# Mutating an antibody Fv against a phage terminase small subunit

The target is the phage terminase small subunit from Enterobacterales.

Target sequence: MQLSPAQRHSARIEAERLLRQQQSLDTETSLHIQIVALEKDVAAAAAIESRAERMEFKRDVLLPRWMPTAQSWLEGDSVQQNPVFAWCVVWLFDTGQFDQALDWADVAIQRGQETHKR

Starting Fv, with each chain numbered sequentially: VH: EVQLVQSGAEVKKPGESLKISCKGSGYTFTMYWIGWVRQMPGKGLEWMGDIFPGNGEITYSEKFKVQVTISADKSISTAYLQWSSLKASDTAMYYCARFEIPITKYSPPALLYWGQGTLVTVSS VL: DIVMTQTPLSLSVTPGQPASISCRSSQSLLGRYGRTRLHWYLQKPGQSPQLLIYKASNRASGVPDRFSGSGSGTDFTLKISRVEAEDVGVYYCSQRRNGLTTFGQGTKVEIK

Computed backbone of the complex, before any changes:
Amino acid sequence: MQLSPAQRHSARIEAERLLRQQQSLDTETSLHIQIVALEKDVAAAAAIESRAERMEFKRDVLLPRWMPTAQSWLEGDSVQQNPVFAWCVVWLFDTGQFDQALDWADVAIQRGQETHKR
Amino acid sequence: EVQLVQSGAEVKKPGESLKISCKGSGYTFTMYWIGWVRQMPGKGLEWMGDIFPGNGEITYSEKFKVQVTISADKSISTAYLQWSSLKASDTAMYYCARFEIPITKYSPPALLYWGQGTLVTVSS
Amino acid sequence: DIVMTQTPLSLSVTPGQPASISCRSSQSLLGRYGRTRLHWYLQKPGQSPQLLIYKASNRASGVPDRFSGSGSGTDFTLKISRVEAEDVGVYYCSQRRNGLTTFGQGTKVEIK
């Protein structure tokens, strides 16, 4: 038995409403998922005993994975501490990319000073 | 000596698929965004979207997100722009370009390196 | 979305005379740390675009000093102090914010 025209219209309206609700929620959910994923990656790097293998993991897996998120914070105007950016700075140092690491560290220090003076 | 070398010109019919390429060299391919820019005949530049090959993250212009697919193969340092079914309105020049990594005062957050362009002609 | 509006859209200049191109953004491009997210590109006939000016006023490598950029906030200007034949082409302003890039419509510069 087919749905009536009114039932099909109501079903379409409800589907459109639910989609809009999910779009509104995804920003906050995405932040929590990102932090959980970052924590797992930090732990995974720490679990690698070989210094050389740990450096390669940071260079070949972690930095490529997280660089866009760190770049987005750098390009924005937020002074809030960003753990992804902070860990990318650490990994840039650990992988020998010192010029970039120092330039990025200066930004983090400057924004930290603007946020907190005690 | 950063270079972006694009695949050659294409002449296609409506409804055909197409995948054009942009090969990057002289830098670490996985660490920079590569963008695609369309220029229709006699028209201006339109940003289509970009990809970060290191993690596969893609940002599309709202206008283009259902019209094209952006991808990359990091094993051969190549980014792609792809249509499943070409239309005559897809006739244009297509450029790839690489962003600089933004740093506070020494690297511009701009499209510094551009490919030579790929002309795509779609006609009956 | 940030809209970039260029004026004029076309400019015909006698060689040796100055030229001025305006770019206006729908939102401020000034960042909290003094970074201005405005860039200028030149596309010469038959060529790929090339970066001309970055962060409103900094010339890219190899760009002659007859090119200068100025402005802040929402109003920006590109000036050519003395137009030469090699300066013909289409000039674009652009911005990038939150991963989204937009271009102005372009200003075509011709020699008269």

The structures and binding effects described here, however plausible, are computed rather than measured.

## Heavy-chain M31E

The first mutant carries M31E in CDR-H1 and ranks lower than the starting design. Heavy-chain Met31 lies against Leu63, Pro64 and Met67, a nonpolar patch on a target helix. With glutamate, the complex cannot be modelled confidently, probably because this patch offers little to compensate for burying a charge.

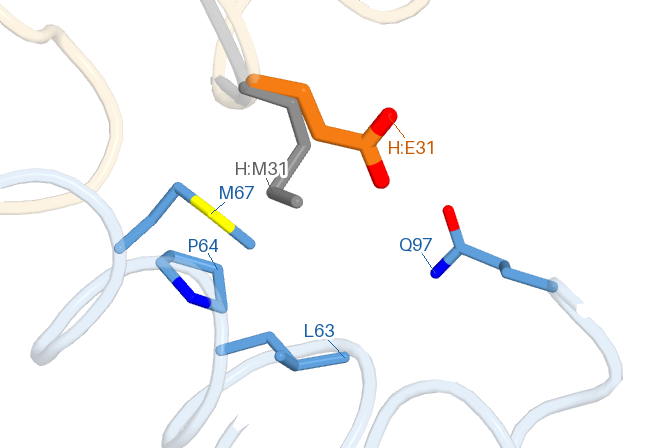
Heavy-chain M31E overlaid on the earlier pose, with the old side chain gray, the new one orange, and target Leu63, Pro64 and Met67 blue. The close-ups each come from a single predicted structure, whose polar contacts are dashed; the text goes by what most predictions agree on, which may be fewer bonds.

## Heavy-chain N55R

N55R, in CDR-H2, is expected to reduce affinity. Heavy-chain Asn55 hydrogen-bonds to the backbone of target Arg65 and rests against that residue and Pro68. The mutant has no reliable pose, suggesting that the long arginine cannot reproduce the short amide's fit and may be repelled by Arg65.

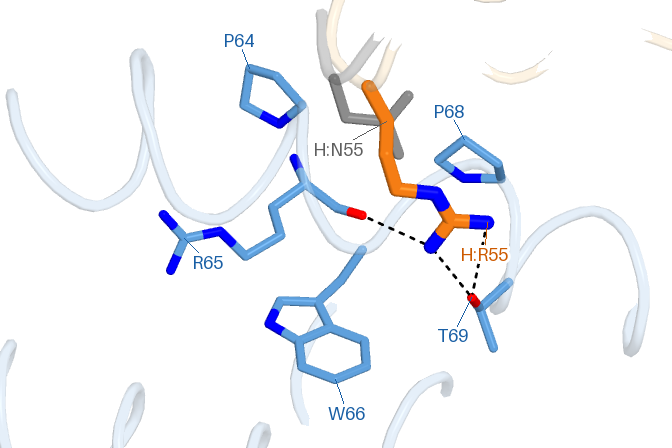
Heavy-chain N55R beside target Arg65 and Pro68.

## Heavy-chain T104G

The CDR-H3 mutation T104G ranks far higher than the starting design and is carried forward in the running best. Threonine and glycine both merely graze target Asp103, so contacts do not explain the gain. One possibility is that threonine, which branches at its β-carbon, hinders a backbone conformation that suits the loop.

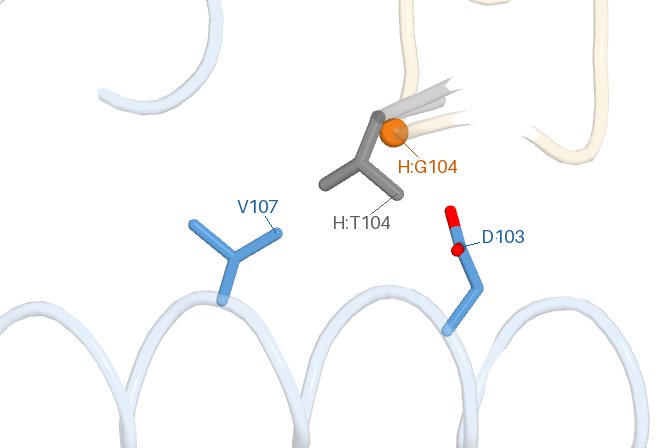
Heavy-chain T104G near target Asp103 and Val107.

## Heavy-chain I103S

Adding I103S at the neighboring CDR-H3 position is predicted to boost binding, and I103S/T104G becomes the running best. Heavy-chain Ile103 packs against target Leu74, Asp103 and Trp104, whereas serine only brushes the first two. Less packing is therefore not always a loss. A small polar residue may sit more comfortably beside the aspartate, or leave the loop room to settle.

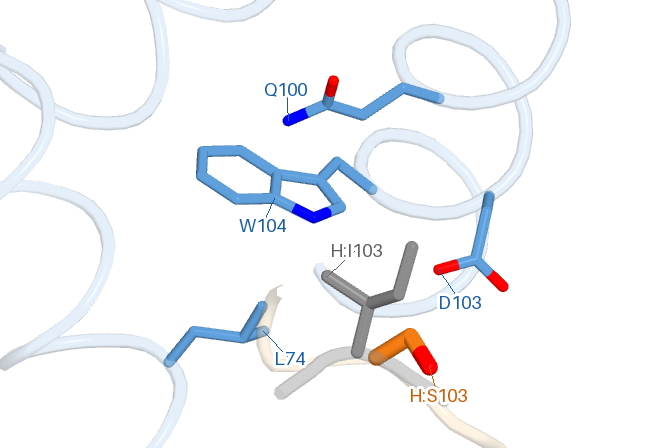
Heavy-chain I103S with target Leu74, Asp103 and Trp104.

## Heavy-chain P102L

With P102L in CDR-H3, the design ranks lower than the running best. Heavy-chain Pro102 nestles against target Gln71, Leu74 and Glu75, and its backbone hydrogen-bonds to target Trp104. Leucine makes only a glancing contact with target Asp103, and heavy-chain Ile101 loses its contact with target Gln100. Proline's ring restricts the backbone, so it probably positions its neighbor as well as itself.

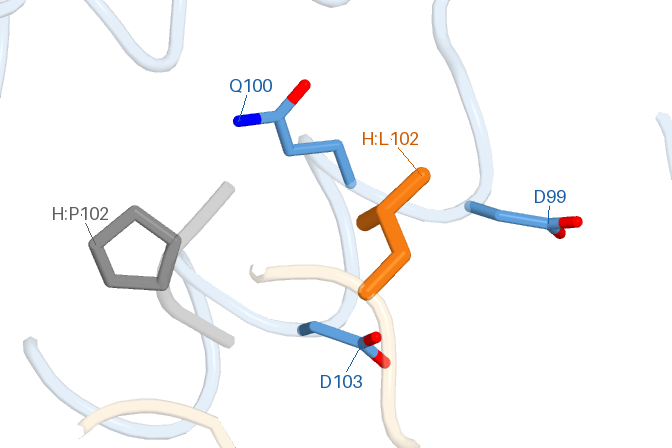
Heavy-chain P102L near target Gln100 and Asp103, with the earlier binder overlaid on the new pose.

## Heavy-chain F52V

F52V, in CDR-H2, is predicted to diminish binding sharply. The ring of heavy-chain Phe52 spans target Pro64, Met67 and Pro68, and the valine mutant yields no trustworthy pose. Valine is also hydrophobic, but it presumably lacks the broad, flat face needed to cover these residues.

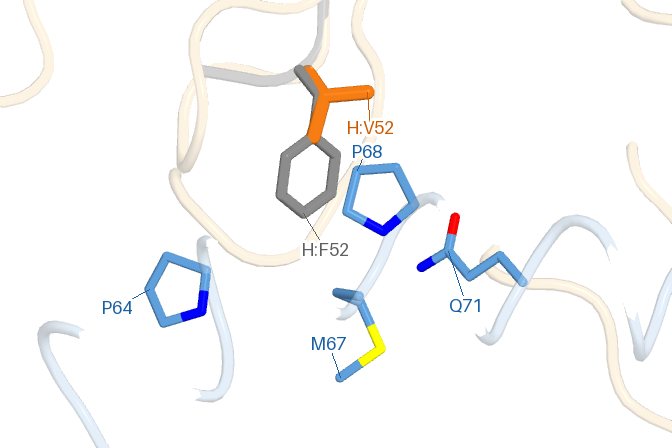
Heavy-chain F52V overlaid on the earlier pose, beside target Pro64, Met67 and Pro68.

## Light-chain R37Q

The CDR-L1 mutant R37Q ranks lower than the running best. Light-chain Arg37 forms a salt bridge with Asp77 in a target loop, while the shorter, neutral glutamine finds no lasting partner. Heavy-chain Thr30 gains a contact with target Pro64, but this apparently cannot replace the charge pair.

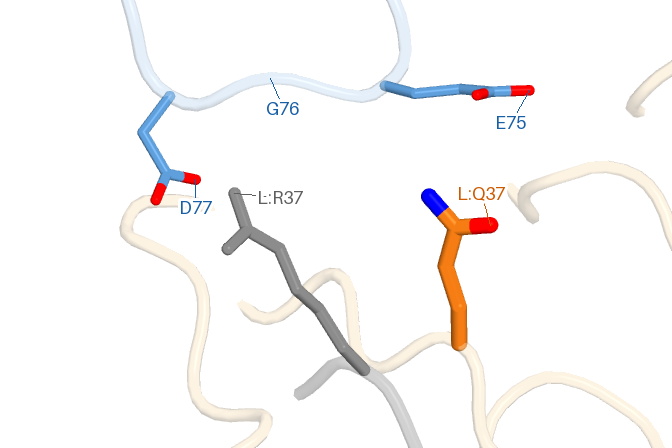
Light-chain R37Q with target Glu75, Gly76 and Asp77.

## Heavy-chain M31K

Placing lysine in CDR-H1 through M31K is expected to reduce affinity greatly. Methionine's packing against target Leu63, Pro64 and Met67 gives way to a complex whose arrangement is uncertain. Lysine is long and unbranched like methionine, so its charged tip is the likely problem. Charges of both signs fare poorly here.

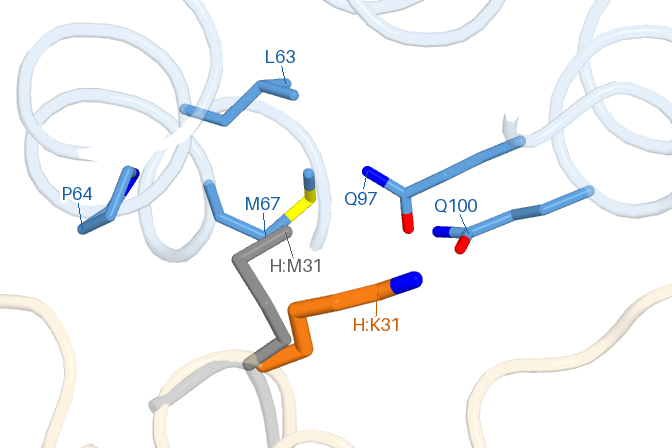
Heavy-chain M31K overlaid on the earlier pose, near target Leu63, Pro64 and Met67.

## Heavy-chain E57Y

E57Y, in CDR-H2, leaves the ranking about the same and is not kept. Heavy-chain Glu57 scarcely reaches target Pro68, and tyrosine makes no persistent contact, although heavy-chain Ser107 now meets target Glu75. Tolerance of such different side chains suggests that this position lies at the margin of the interface.

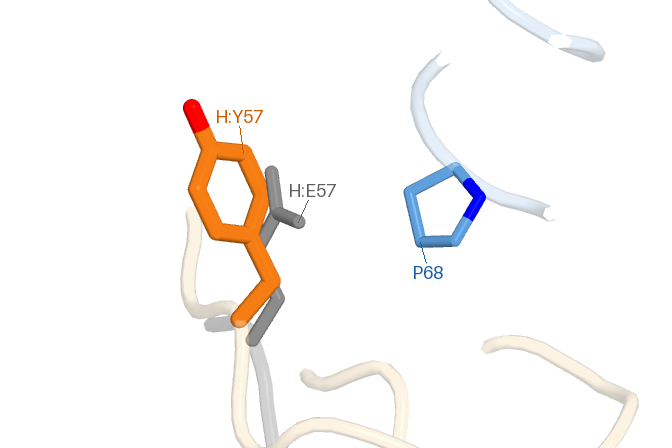
Heavy-chain E57Y near target Pro68.

## Heavy-chain F52W

The CDR-H2 mutant F52W ranks about level with the running best, which retains phenylalanine. Tryptophan still covers target Met67 and Pro68, reaches Gln71, and trades packing against Pro64 for a hydrogen bond to its backbone. Heavy-chain Thr30 picks up target Pro64, while heavy-chain Asn55 loses target Pro68. Either aromatic side chain seems to serve, with gains and losses roughly cancelling.

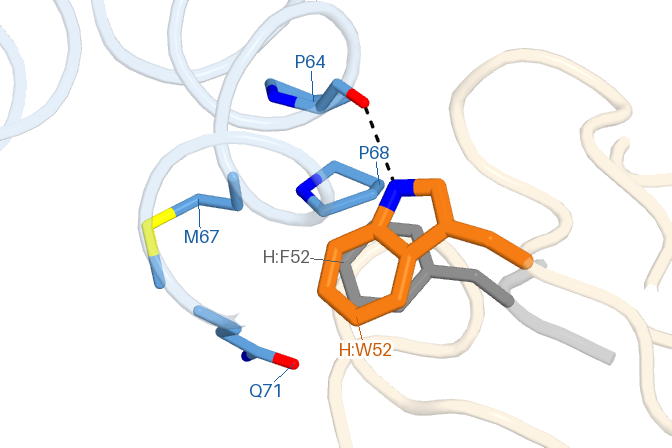
Heavy-chain F52W with target Pro64, Met67, Pro68 and Gln71.

## Heavy-chain F52M

At the same position, F52M ranks far lower than the running best. Phenylalanine lies across target Pro64, Met67 and Pro68, but methionine gives no dependable binding geometry. Together with the valine and tryptophan results, this points to a need for an aromatic ring. Such rings often stack well against proline, and this patch offers two prolines.

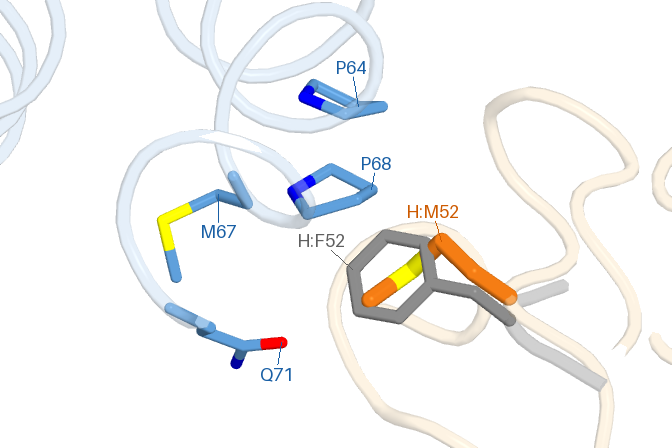
Heavy-chain F52M beside target Pro64, Met67 and Pro68.

## Heavy-chain G54V

G54V, also in CDR-H2, is predicted to diminish binding severely. Heavy-chain Gly54 only skims target Pro64, yet the valine mutant cannot be placed with confidence. Glycine may allow a turn or a close approach that a branched side chain obstructs, so sparse contact need not mean spare room.

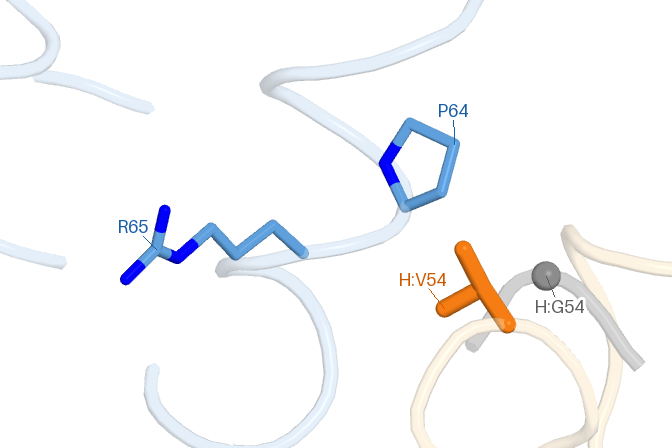
Heavy-chain G54V near target Pro64 and Arg65.

## Light-chain Y33R

The CDR-L1 mutation Y33R is expected to leave affinity about unchanged and is not carried forward. Light-chain Tyr33 lies against target Val79, Arg111 and Glu114. Arginine contacts target Asp77 and Arg111 and forms a salt bridge with Glu114. That bridge may be offset by repulsion from Arg111, and by light-chain Arg32 losing its contact with target Val79.

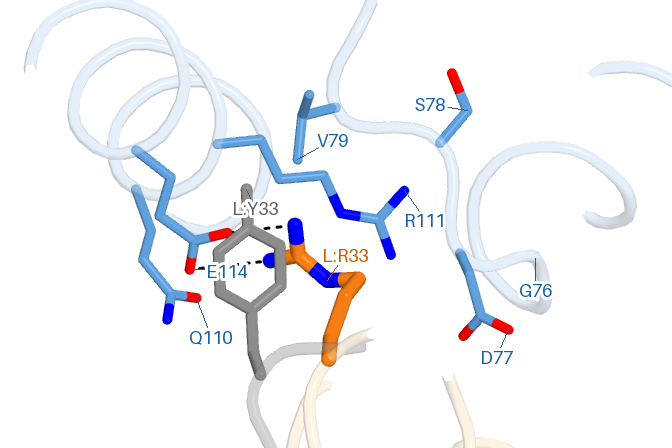
Light-chain Y33R with target Asp77, Val79, Arg111 and Glu114.

## Light-chain R96S

With R96S in CDR-L3, the design ranks far lower. Light-chain Arg96 forms a salt bridge with target Glu75, and the serine mutant has no well-defined pose. Serine offers neither the reach nor the charge of arginine, which suggests that this pair helps anchor the light chain.

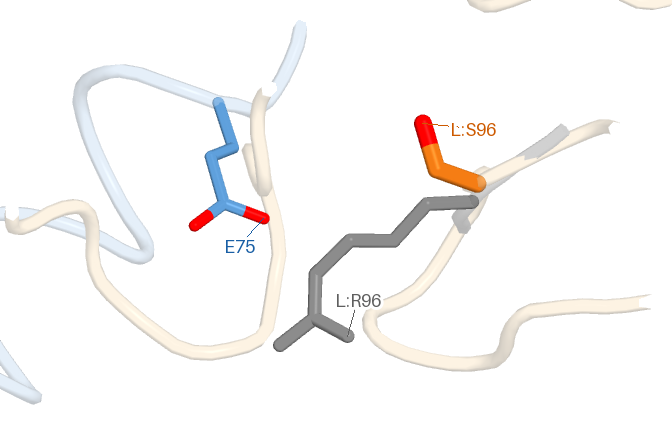
Light-chain R96S overlaid on the earlier pose, beside target Glu75.

## Heavy-chain P102E

P102E, in CDR-H3, is expected to reduce affinity substantially. Glutamate keeps the contact with target Leu74 and the backbone hydrogen bond to target Trp104, but gives up Gln71 and Glu75. As with leucine, heavy-chain Ile101 parts from target Gln100. Losing proline's shape probably harms both mutants, and a negative charge near target Glu75 may add to the cost.

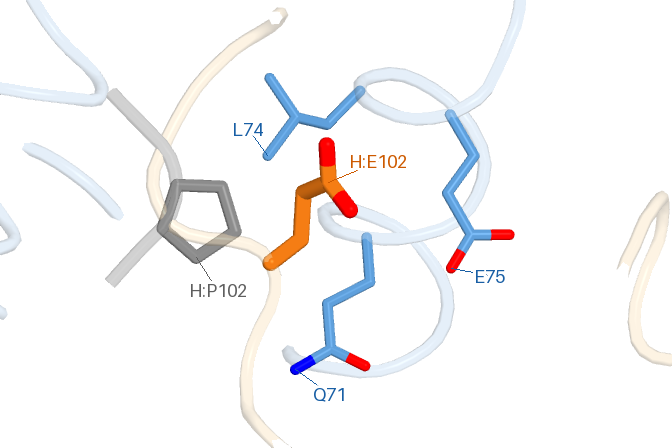
Heavy-chain P102E with target Gln71, Leu74 and Glu75.

## Heavy-chain G104Y

The CDR-H3 mutant G104Y ranks about the same as the running best, so glycine stays. Glycine lightly touches target Asp103 and Val107. Tyrosine lies against target Asp106, Val107 and Gln110, and hydrogen-bonds to Gln110 and, through its backbone, to Asp103. These extra contacts bring no clear advantage. Since a large residue is tolerated, threonine's drawback is more plausibly its branching than its size.

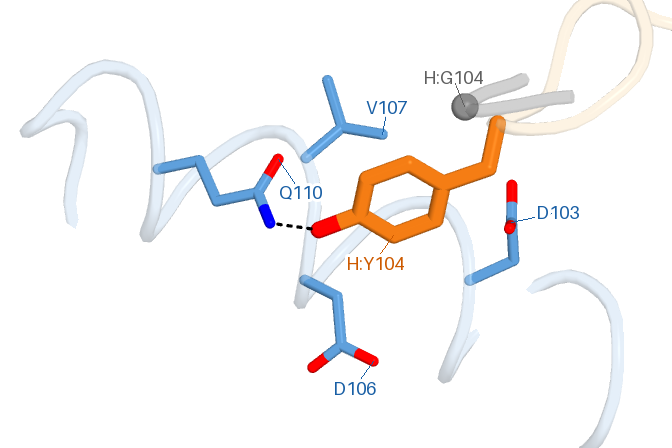
Heavy-chain G104Y with target Asp103, Asp106, Val107 and Gln110.

## Heavy-chain M31I

M31I, in CDR-H1, is predicted to diminish binding greatly. Isoleucine preserves methionine's contacts with target Leu63 and Pro64 but misses Met67. Heavy-chain Asn55 also loses its hydrogen bond to the target Arg65 backbone and its contact with Pro68, and heavy-chain Pro109 separates from target Glu75. Hydrophobicity alone seems insufficient, as the shorter, branched side chain may shift how the heavy chain sits.

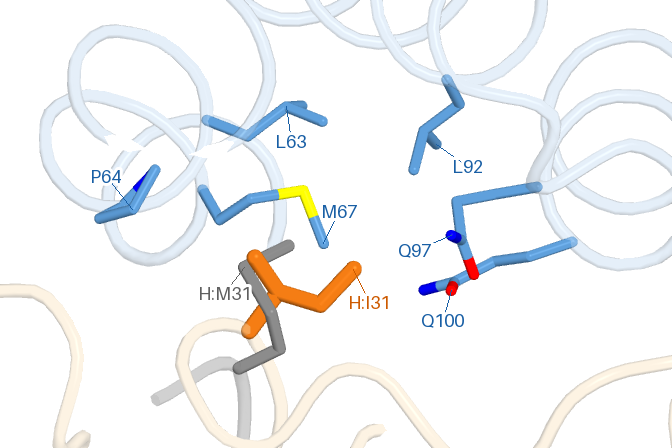
Heavy-chain M31I near target Leu63, Pro64 and Met67.

## Heavy-chain I103S/T104G

The best design overall carries heavy-chain I103S/T104G. It ranks far higher than the starting design, and its interface is predicted with confidence.

Final sequence: VH: EVQLVQSGAEVKKPGESLKISCKGSGYTFTMYWIGWVRQMPGKGLEWMGDIFPGNGEITYSEKFKVQVTISADKSISTAYLQWSSLKASDTAMYYCARFEIPSGKYSPPALLYWGQGTLVTVSS VL: DIVMTQTPLSLSVTPGQPASISCRSSQSLLGRYGRTRLHWYLQKPGQSPQLLIYKASNRASGVPDRFSGSGSGTDFTLKISRVEAEDVGVYYCSQRRNGLTTFGQGTKVEIK

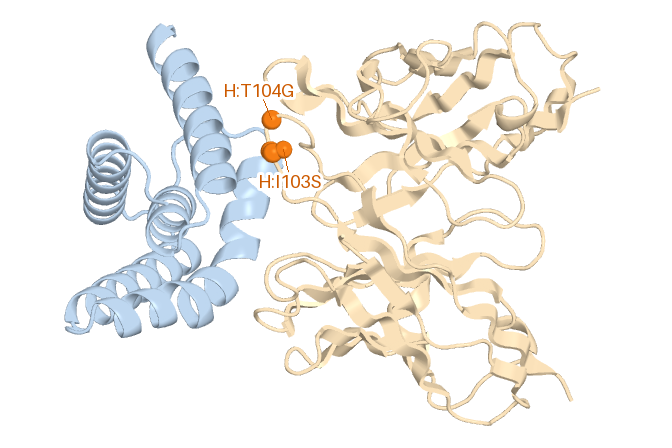
The final complex, with the target pale blue, the binder pale orange and heavy-chain I103S/T104G shown as orange spheres.

## What the target wants from a binder

Against target Leu63, Pro64, Met67 and Pro68, the predictions favor nonpolar side chains of particular shapes: the long, unbranched methionine at heavy-chain position 31, and phenylalanine or tryptophan at 52. They also favor keeping heavy-chain Gly54 and Asn55. Heavy-chain Trp33 hydrogen-bonds to target Gln71, although no mutant tests its importance.

In heavy-chain CDR-H3, the preferred arrangement places Pro102 against target Gln71, Leu74 and Glu75, followed by serine at 103 and either glycine or tyrosine at 104. The target's acidic Glu75 and Asp77 are best met by positive charges, supplied by light-chain Arg96 and Arg37 respectively. Heavy-chain position 57 and light-chain position 33 each tolerate the one substitution tried.

In the heavy chain, the predictions disfavor charge or branching at 31, nonaromatic residues at 52, valine at 54, arginine at 55, replacement of Pro102, and the original β-branched residues at 103 and 104. In the light chain, they disfavor giving up either salt bridge.